# Nanobody substitutions against a bacterial winged helix-turn-helix domain-containing protein

Target, a bacterial winged helix-turn-helix domain-containing protein: MPNLVFTPVPHGTVYDAKILSFCYYQAHKVSEIAEYLGVSDSTYFRKQVLENLAENQYLERSKVLRAVYYKTNPKMVRIQ

Starting nanobody (VHH), numbered sequentially along the chain: QVQLVESGGGLVQPGGRLRLSCAASGFTSSIFFMQWYRQSPGTERELVAAIRIKYGDADYGDSVKGRFTISRDNAKTTVYLEMNSLKPEDTATYYCSAMINWRNYWGRGTQVTVSS

Predicted starting complex, target first:
């Protein structure tokens, strides 16, 4: 996974850097991101962490059939 | 330029089977998903199957689950839709889609007609 440089996310969390690196080369389901971080797939995680990153355009969100996927927006980060 | 070429459509009897193919070319970035949609006249386009190209895991719309199987051949950058136990309700134009950098690229479609 790449090391990334990016502007601090408004209302960001300690998880932001790991999430953006994890989702840089591949889209991931919410459950896969939660498992990678070792956190619960909670309303807090979905709304305050993932949706915050998507609302600020650091993540791109897509629903494919029954699952929501996130992918890092390459325009918002730089590989170090 | 990205090109998607579908093949394998045709006329079959109820209970029959068909195999659709979709070959992708002209892409410079990794394909995240390849998908099959279908549309009948007077209806909205329906996503029937999707596969993550890197991992090979698939998902299906409820109307085709258990009867259709999507698969991939990454060496040829091709996906297939095996359609079994076909019903008249499966009659539609079937479109292949590739999702690259969150953009969907579309083939021109192939007609499947299930009729006696």
């Amino acid at each position: 996974m790449p090391n990334l440089v990016f502007t601090p996310v408004p209302h960001g969390t300690v998880y932001d850097a790991k999430i953006l690196s994890f989702c840089y080369y591949q889209a991931h389901k919410v459950s896969e991101i939660a498992e990678y971080l070792g956190v619960s797939d909670s309303t807090y995680f979905r709304k305050q962490v993932l949706e915050n990153l998507a609302e600020n355009q650091y993540l791109e969100r897509s629903k494919v059939l029954r699952a929501v996927y996130y992918k890092t927006n390459p325009k918002m980060v730089r590989i170090q | 330029q990205v090109q998607l070429v579908e093949s394998g459509g045709g006329l079959v009897q109820p209970g029959g089977r068909l195999r659709l193919s979709c070959a992708a070319s002209g892409f410079t970035s990794s394909i995240f998903f390849m998908q099959w949609y279908r549309q009948s006249p007077g209806t909205e386009r329906e996503l029937v199957a999707a596969i993550r190209i890197k991992y090979g895991d698939a998902d299906y719309g409820d109307s085709v689950k258990g009867r259709f199987t999507i698969s991939r051949d990454n060496a040829k950058t091709t996906v297939y839709l095996e359609m079994n136990s076909l019903k008249p309700e499966d009659t539609a134009t079937y479109y292949c889609s590739a999702m690259i950098n969150w953009r969907n690229y579309w083939g021109r479609g192939t007609q499947v007609t299930v009729s006696s």

None of these binders was made or assayed; every structure and binding effect is a prediction.

## Glutamate in place of Asp57, arginine in place of Asp59, aspartate in place of Trp102

Engineered into the starting design, glutamate at 57, arginine at 59 and aspartate at 102 loosened predicted binding, and no reliable pose emerged. In CDR2, Asp57 had only grazed the target's Lys29, while Asp59 had packed on its Leu65 and formed a salt bridge with Arg66. In CDR3, Trp102 had covered target residues Ala27, Glu60, Ser62 and Lys71 and hydrogen-bonded to Glu60. Arginine near Arg66 and aspartate near Glu60 could each repel, but their effects were not separated. The starting design remained the current lead.

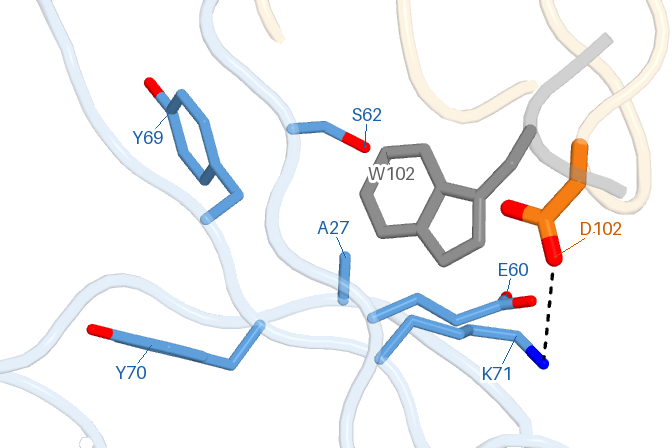
Aspartate in place of Trp102 near target Ala27, Glu60 and Lys71, with the old side chain gray, the new one orange and target residues blue. Throughout, dashed lines are the polar contacts of just the one model drawn; only those that persist from model to model count as bonds in the text.

## Asparagine in place of Arg52

Introducing asparagine at CDR2 position 52 decreased predicted affinity and left the pose uncertain. Despite lying near the target's positively charged Lys29, Arg52 had formed a salt bridge with its Glu32 and packed on Tyr69. Short, neutral asparagine probably could do neither job. Arginine stayed.

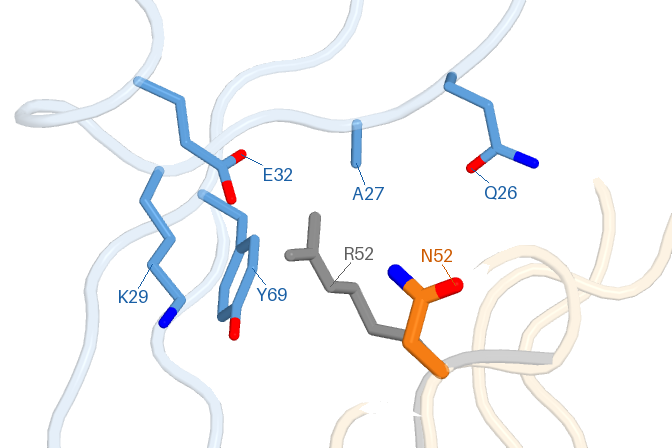
Asparagine in place of Arg52, laid onto the earlier pose near target Lys29, Glu32 and Tyr69.

## Arginine in place of Lys54

With arginine at CDR2 position 54, the variant and the current lead were predicted to bind about equally. Lysine had packed on the target's Gln26, which arginine only brushed. The binder's Phe32 gained contact with target Gln26 and Ala27, while its Trp102 lost the hydrogen bond to Glu60. These shifts may have offset each other, and the substitution was not adopted.

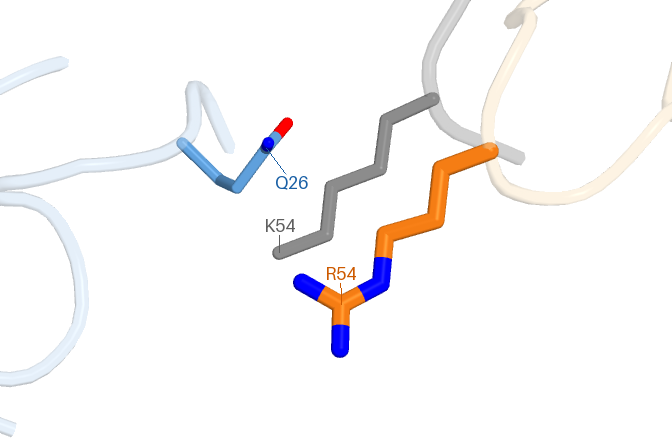
Arginine in place of Lys54 beside target Gln26.

## Tryptophan in place of Phe32, glutamate in place of Arg52, phenylalanine in place of Trp102

Tryptophan at 32, glutamate at 52 and phenylalanine at 102 were examined together, and the prediction was reduced binding with no dependable pose. Phe32, in CDR1, had packed on the target's Lys71, a residue Trp102 also touched, so two rings at one patch changed size. Meanwhile, a negative charge replaced the binder's partner for target Glu32. That reversal was a plausible cause, though this variant could not isolate it. All three were dropped.

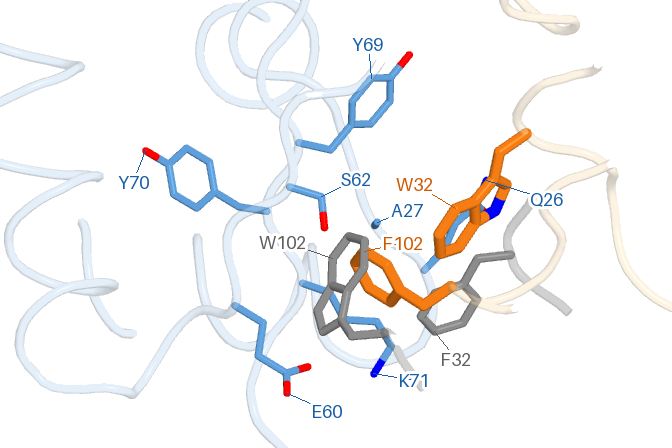
Phenylalanine in place of Trp102 and tryptophan in place of Phe32, near target Gln26, Ala27, Glu60 and Lys71.

## Tryptophan in place of Phe33

With tryptophan at CDR1 position 33, modelled binding appeared diminished, and the binder could not be placed with confidence. Phe33 had rested on Val64 and Tyr69, a hydrophobic patch on the target's strands. Tryptophan is also aromatic, but its double ring may have been too large for the space. Phenylalanine was retained.

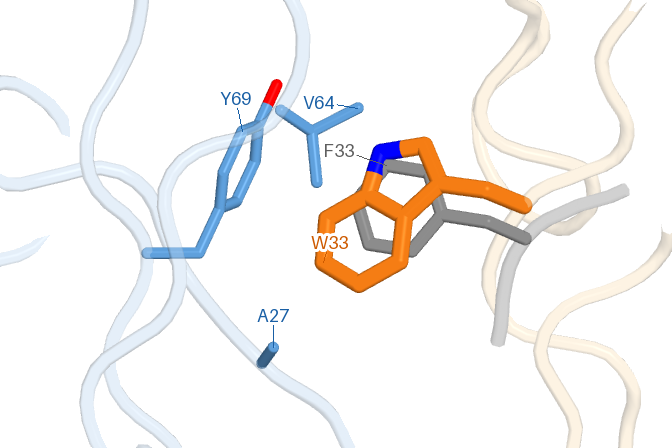
Tryptophan in place of Phe33 near target Ala27, Val64 and Tyr69.

## Valine in place of Met99

Carrying valine at CDR3 position 99, the binder was essentially unchanged in predicted binding. Methionine had only skimmed the target's Ser62 and Val64, and the shorter valine made no consistent contact. There was apparently little to lose, and the current lead stood.

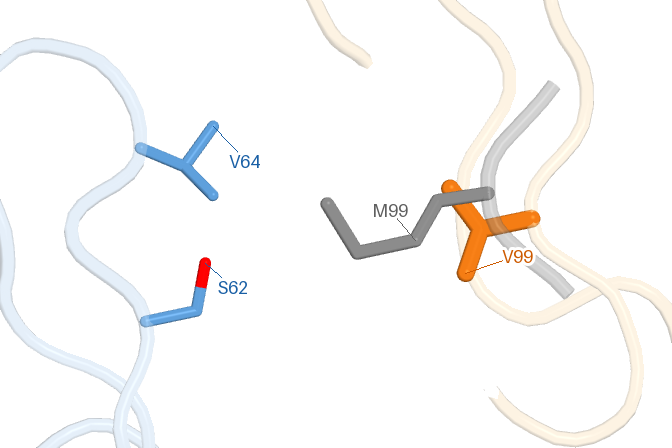
Valine in place of Met99 near target Ser62 and Val64.

## Phenylalanine in place of Trp102

Engineered into the current lead on its own, phenylalanine at 102 tightened predicted binding. It gave up tryptophan's hydrogen bond to the target's Glu60, but kept the packing on Ala27, Glu60, Ser62 and Lys71 and added Arg61, Tyr69 and Tyr70. The binder's Phe32 also reached target Ala27, and its Met99 settled on Val64. The smaller ring seemed to let the surfaces fit more closely. This variant became the current lead.

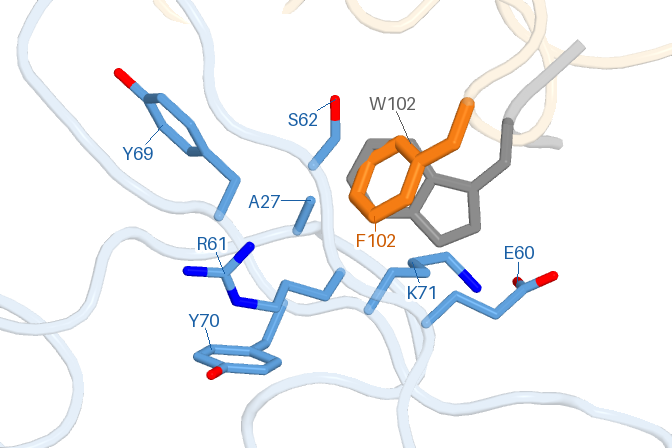
Phenylalanine in place of Trp102 among target Ala27, Glu60, Arg61, Ser62, Tyr69, Tyr70 and Lys71.

## Tryptophan in place of Phe33, alongside Phe102

Introducing tryptophan at 33 into this lead sharply decreased predicted affinity, again without a reliable pose. Phe33 had still been packing on the target's Val64 and Tyr69, and the smaller ring at binder position 102 had apparently made no extra room there. The substitution was discarded.

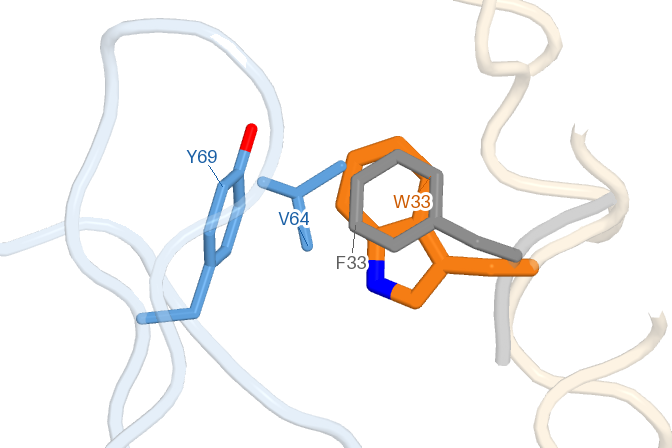
Tryptophan in place of Phe33 beside target Val64 and Tyr69.

## Histidine in place of Arg52

Set against the current lead, the histidine 52 variant was predicted to bind far more weakly, and its pose was unresolved. Histidine is shorter than arginine and mostly uncharged at neutral pH. Its ring might suit the target's Tyr69, but it was unlikely to replace the salt bridge to Glu32. Arg52 remained.

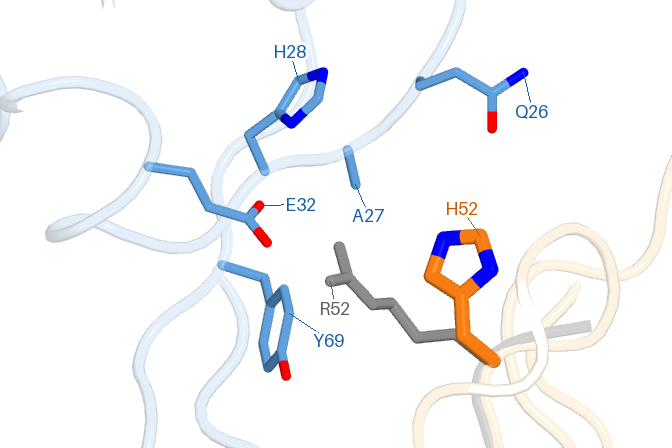
Histidine in place of Arg52, laid onto the earlier pose near target His28, Glu32 and Tyr69.

## Phenylalanine in place of Tyr55, leucine in place of Met99, tryptophan in place of Phe102

Next came phenylalanine at 55, leucine at 99 and tryptophan at 102, for which the computed call was reduced binding. In CDR2, Phe55 packed on the target's Gln26 and His28, which tyrosine had only grazed. However, Leu99 lost methionine's contact with target Val64, Trp102 missed Arg61 and Tyr70, and the binder's Phe32 left Ala27. The return to tryptophan may explain the decline, though the other two substitutions were not assessed alone. None was kept.

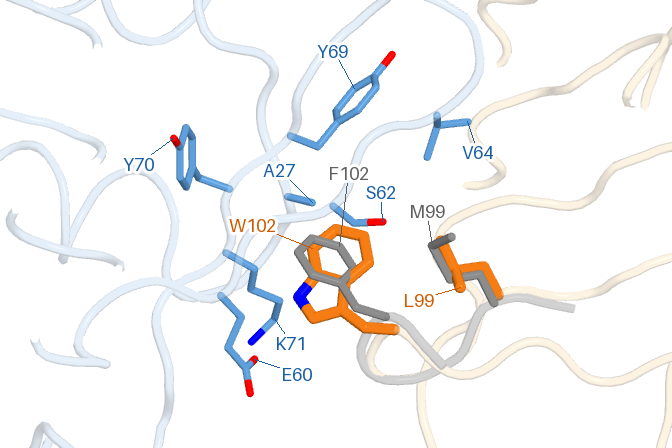
Tryptophan in place of Phe102 and leucine in place of Met99, near target Glu60, Ser62, Val64 and Tyr69.

## Aspartate in place of Arg52

In the presence of aspartate at 52, predicted binding appeared greatly diminished, with no trustworthy pose. A short acid now stood where arginine had paired with the target's Glu32 and lain on Tyr69. Repulsion may have contributed, but neutral replacements had also weakened predicted binding, pointing to the loss of arginine itself. The current lead was unchanged.

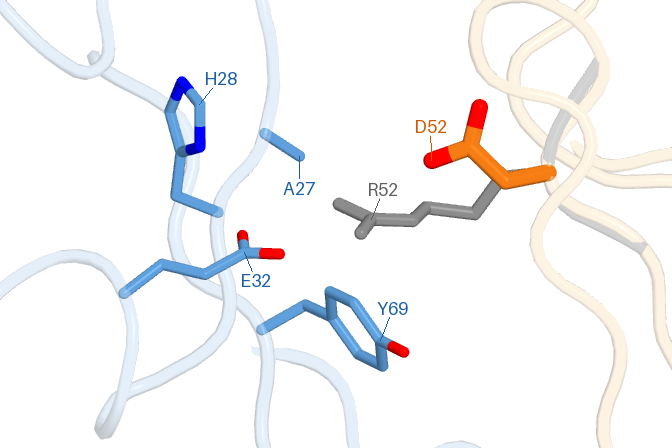
Aspartate in place of Arg52, laid onto the earlier pose near target Glu32 and Tyr69.

## Arginine in place of Lys54, threonine in place of Ile100, serine in place of Asn101

Carrying arginine at 54, threonine at 100 and serine at 101, the binder was greatly improved in predicted binding. Neither Ile100 nor Asn101, in CDR3, had touched the target consistently. Now Thr100 made a backbone hydrogen bond with the target's Lys71, and Ser101 packed on its Pro74. Arg54 lay on target Gln26, as lysine had.

The binder's Arg52 left the vicinity of target Lys29, packed on Gln26 and hydrogen-bonded to the Ala27 backbone. Its Phe32 gained target Tyr25, while Met99 lost Val64 and Phe102 lost Ala27. Arginine at 54 had made little difference earlier, so the small polar pair may have reseated CDR3, but no substitution could be credited individually. All three entered the current lead.

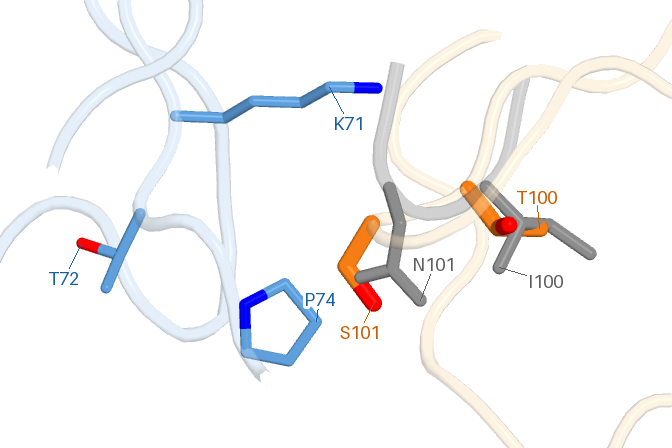
Serine in place of Asn101 and threonine in place of Ile100 near target Lys71, Thr72 and Pro74, with the old binder laid onto the new pose.

## Histidine in place of Met99

Built into the current lead, histidine at 99 loosened predicted binding considerably. Methionine had by now been packing on the target's Ser62, which histidine scarcely reached. The binder's Phe33 gained target Ala27, but Phe32 lost Tyr25 and Thr100 lost its hydrogen bond to Lys71. A rigid ring may have fitted poorly here, although the contacts did not explain the size of the drop. Methionine stayed.

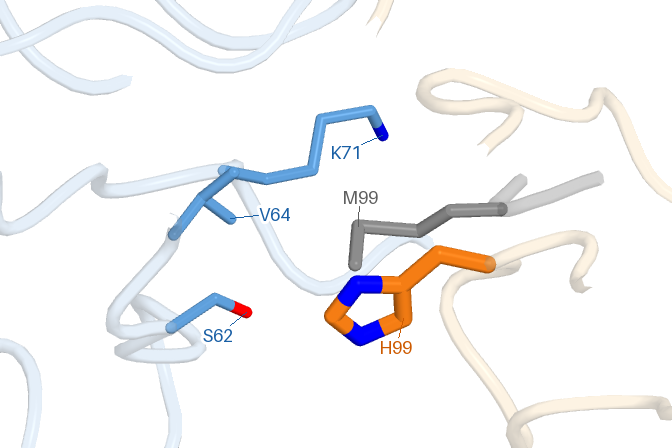
Histidine in place of Met99 near target Ser62, Val64 and Lys71.

## Tryptophan in place of Arg54

Introducing tryptophan at 54 decreased predicted affinity. It packed on the target's Gln26 as arginine had, but the binder's Arg52 lost its own contact with that residue. A bulky ring perhaps suited this polar loop less than a flexible lysine or arginine did. Arg54 was kept.

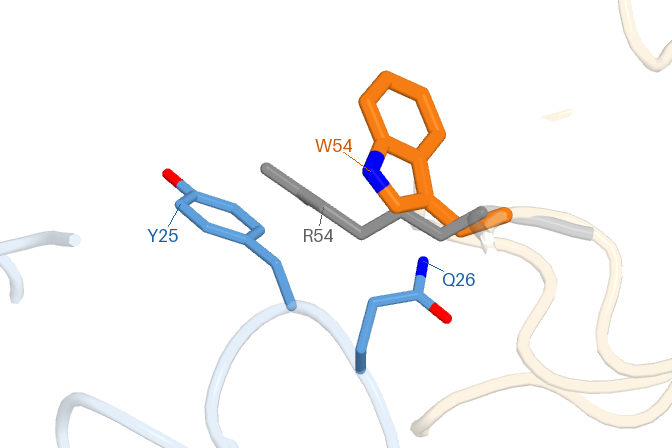
Tryptophan in place of Arg54 beside target Tyr25 and Gln26.

## Tyrosine in place of Phe32

Compared with the current lead, the tyrosine 32 variant was expected to bind more weakly. It preserved the backbone hydrogen bond to the target's Gln26 and the packing on Ala27 and Lys71, but no longer packed on Tyr25 or Gln26. The binder's Arg54 picked up target Tyr25, while Thr100 lost its bond to Lys71 and Phe102 left Pro74. The added hydroxyl found no new partner and may have shifted the ring. It was not carried forward.

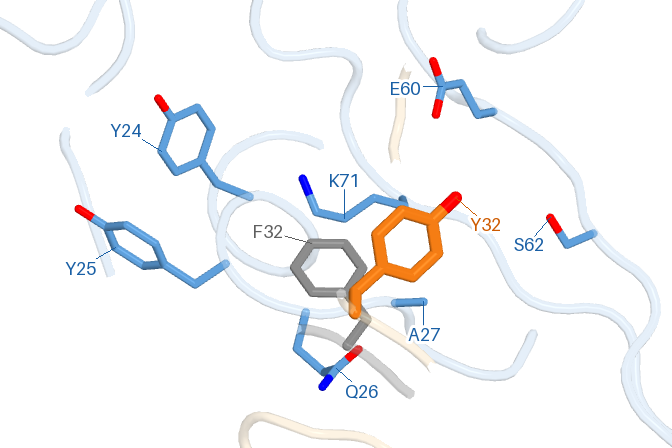
Tyrosine in place of Phe32 near target Tyr25, Gln26, Ala27 and Lys71.

## Tryptophan in place of Phe102

Tryptophan at 102 was revisited alone, and the prediction was reduced binding. In the current lead's model, Phe102 lay against the target's Pro74 and Lys75, away from its earlier site. Tryptophan touched the same two residues, so the contacts gave no explanation, though the result matched the earlier preference for the smaller ring. Phenylalanine remained.

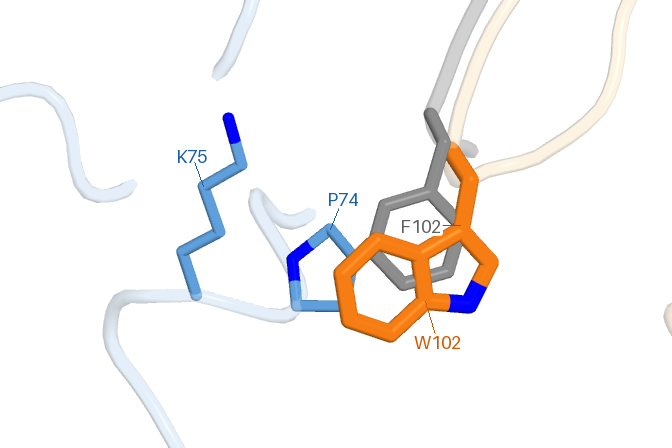
Tryptophan in place of Phe102 beside target Pro74 and Lys75.

## Serine in place of Arg52

With serine at 52, computed binding appeared severely diminished, and no convincing pose was found. Arginine had been packing on the target's Gln26 and Tyr69, hydrogen-bonding to the Ala27 backbone and pairing with Glu32. Serine can hydrogen-bond, but presumably lacked the reach and charge to link those sites. The substitution was set aside.

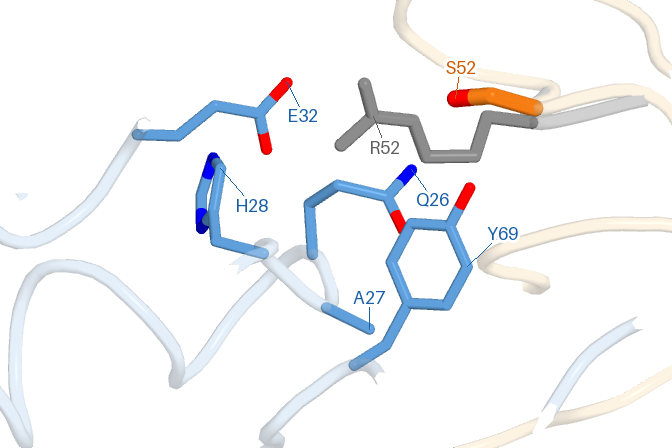
Serine in place of Arg52, laid onto the earlier pose near target Gln26, Ala27, Glu32 and Tyr69.

## Lysine in place of Met99

Carrying lysine at 99, the binder was improved in predicted binding over the current lead. Methionine's packing on the target's Ser62 gave way to a salt bridge with Glu60. Binder residues Phe33, Leu47 and Arg54 gained target Ala27, Val64 and Tyr25, respectively. Phe32 stopped packing on target Tyr25 and Gln26, and Thr100 lost its bond to Lys71. Histidine had caused similar losses, so lysine's long, flexible reach to an opposite charge probably made the difference. This became the current lead.

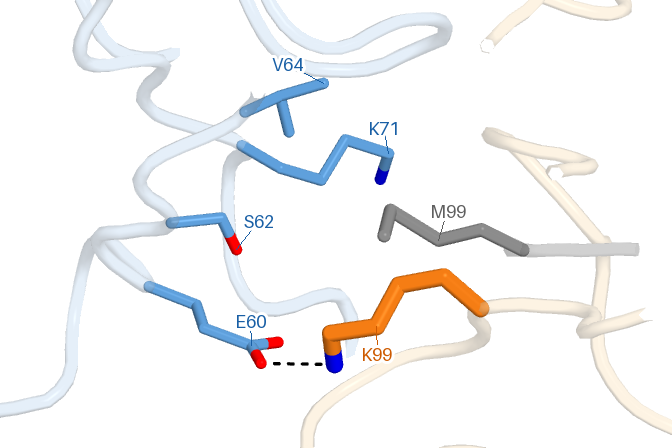
Lysine in place of Met99 near target Glu60, Ser62, Val64 and Lys71.

## Phenylalanine in place of Gln35

Engineered into the current lead, phenylalanine at CDR1 position 35 tightened predicted binding. Polar glutamine had hardly touched the target's Val64, whereas the ring packed on it, and the binder's framework Leu47 gave up that contact. A nonpolar face likely made a better cover for the valine. The substitution was kept.

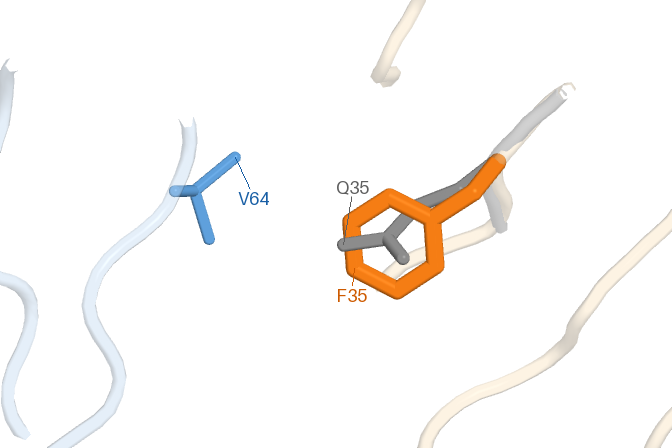
Phenylalanine in place of Gln35 beside target Val64.

## The final design

The last variant was the best overall, with a confidently modelled interface and far stronger predicted binding than the start. It carried Phe35, Arg54, Lys99, Thr100, Ser101 and Phe102.

Final sequence: QVQLVESGGGLVQPGGRLRLSCAASGFTSSIFFMFWYRQSPGTERELVAAIRIRYGDADYGDSVKGRFTISRDNAKTTVYLEMNSLKPEDTATYYCSAKTSFRNYWGRGTQVTVSS

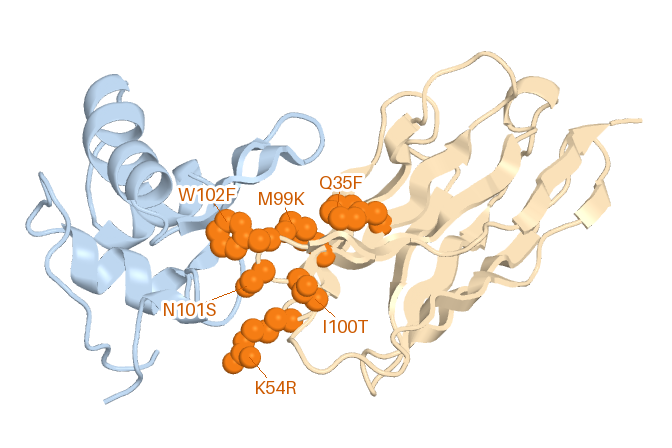
The final complex, with the target pale blue, the binder pale orange and the side chains that differ from the start as orange spheres.

## What the target wants from a binder

The predictions favored long, positively charged side chains facing the target's glutamates. Binder Arg52 paired with Glu32 while touching Gln26, Ala27 and Tyr69, and every replacement left the pose uncertain. Binder Lys99 paired with Glu60.

They also favored phenylalanine at four binder positions: 32 against the target's Ala27 and Lys71, 33 against Ala27, Val64 and Tyr69, 35 against Val64, and 102 against Glu60 and Asn73 in the final model. The site of Phe102 varied between models, making its partners less certain than its preferred size.

Around this core, binder Arg54 and Tyr55 covered the target loop at Tyr25, Gln26 and His28, while Leu47 and Asp59 packed on Leu65 and Asp62 paired with Arg66. Small polar residues at binder positions 100 and 101 were favored as part of a combined change, with Ser101 resting on target Pro74.

The predictions argued against shortening Arg52 or removing its charge, and against tryptophan at 33, 54 or 102, tyrosine at 32 and histidine at 99. They favored close-fitting rings and well-placed charges over added bulk.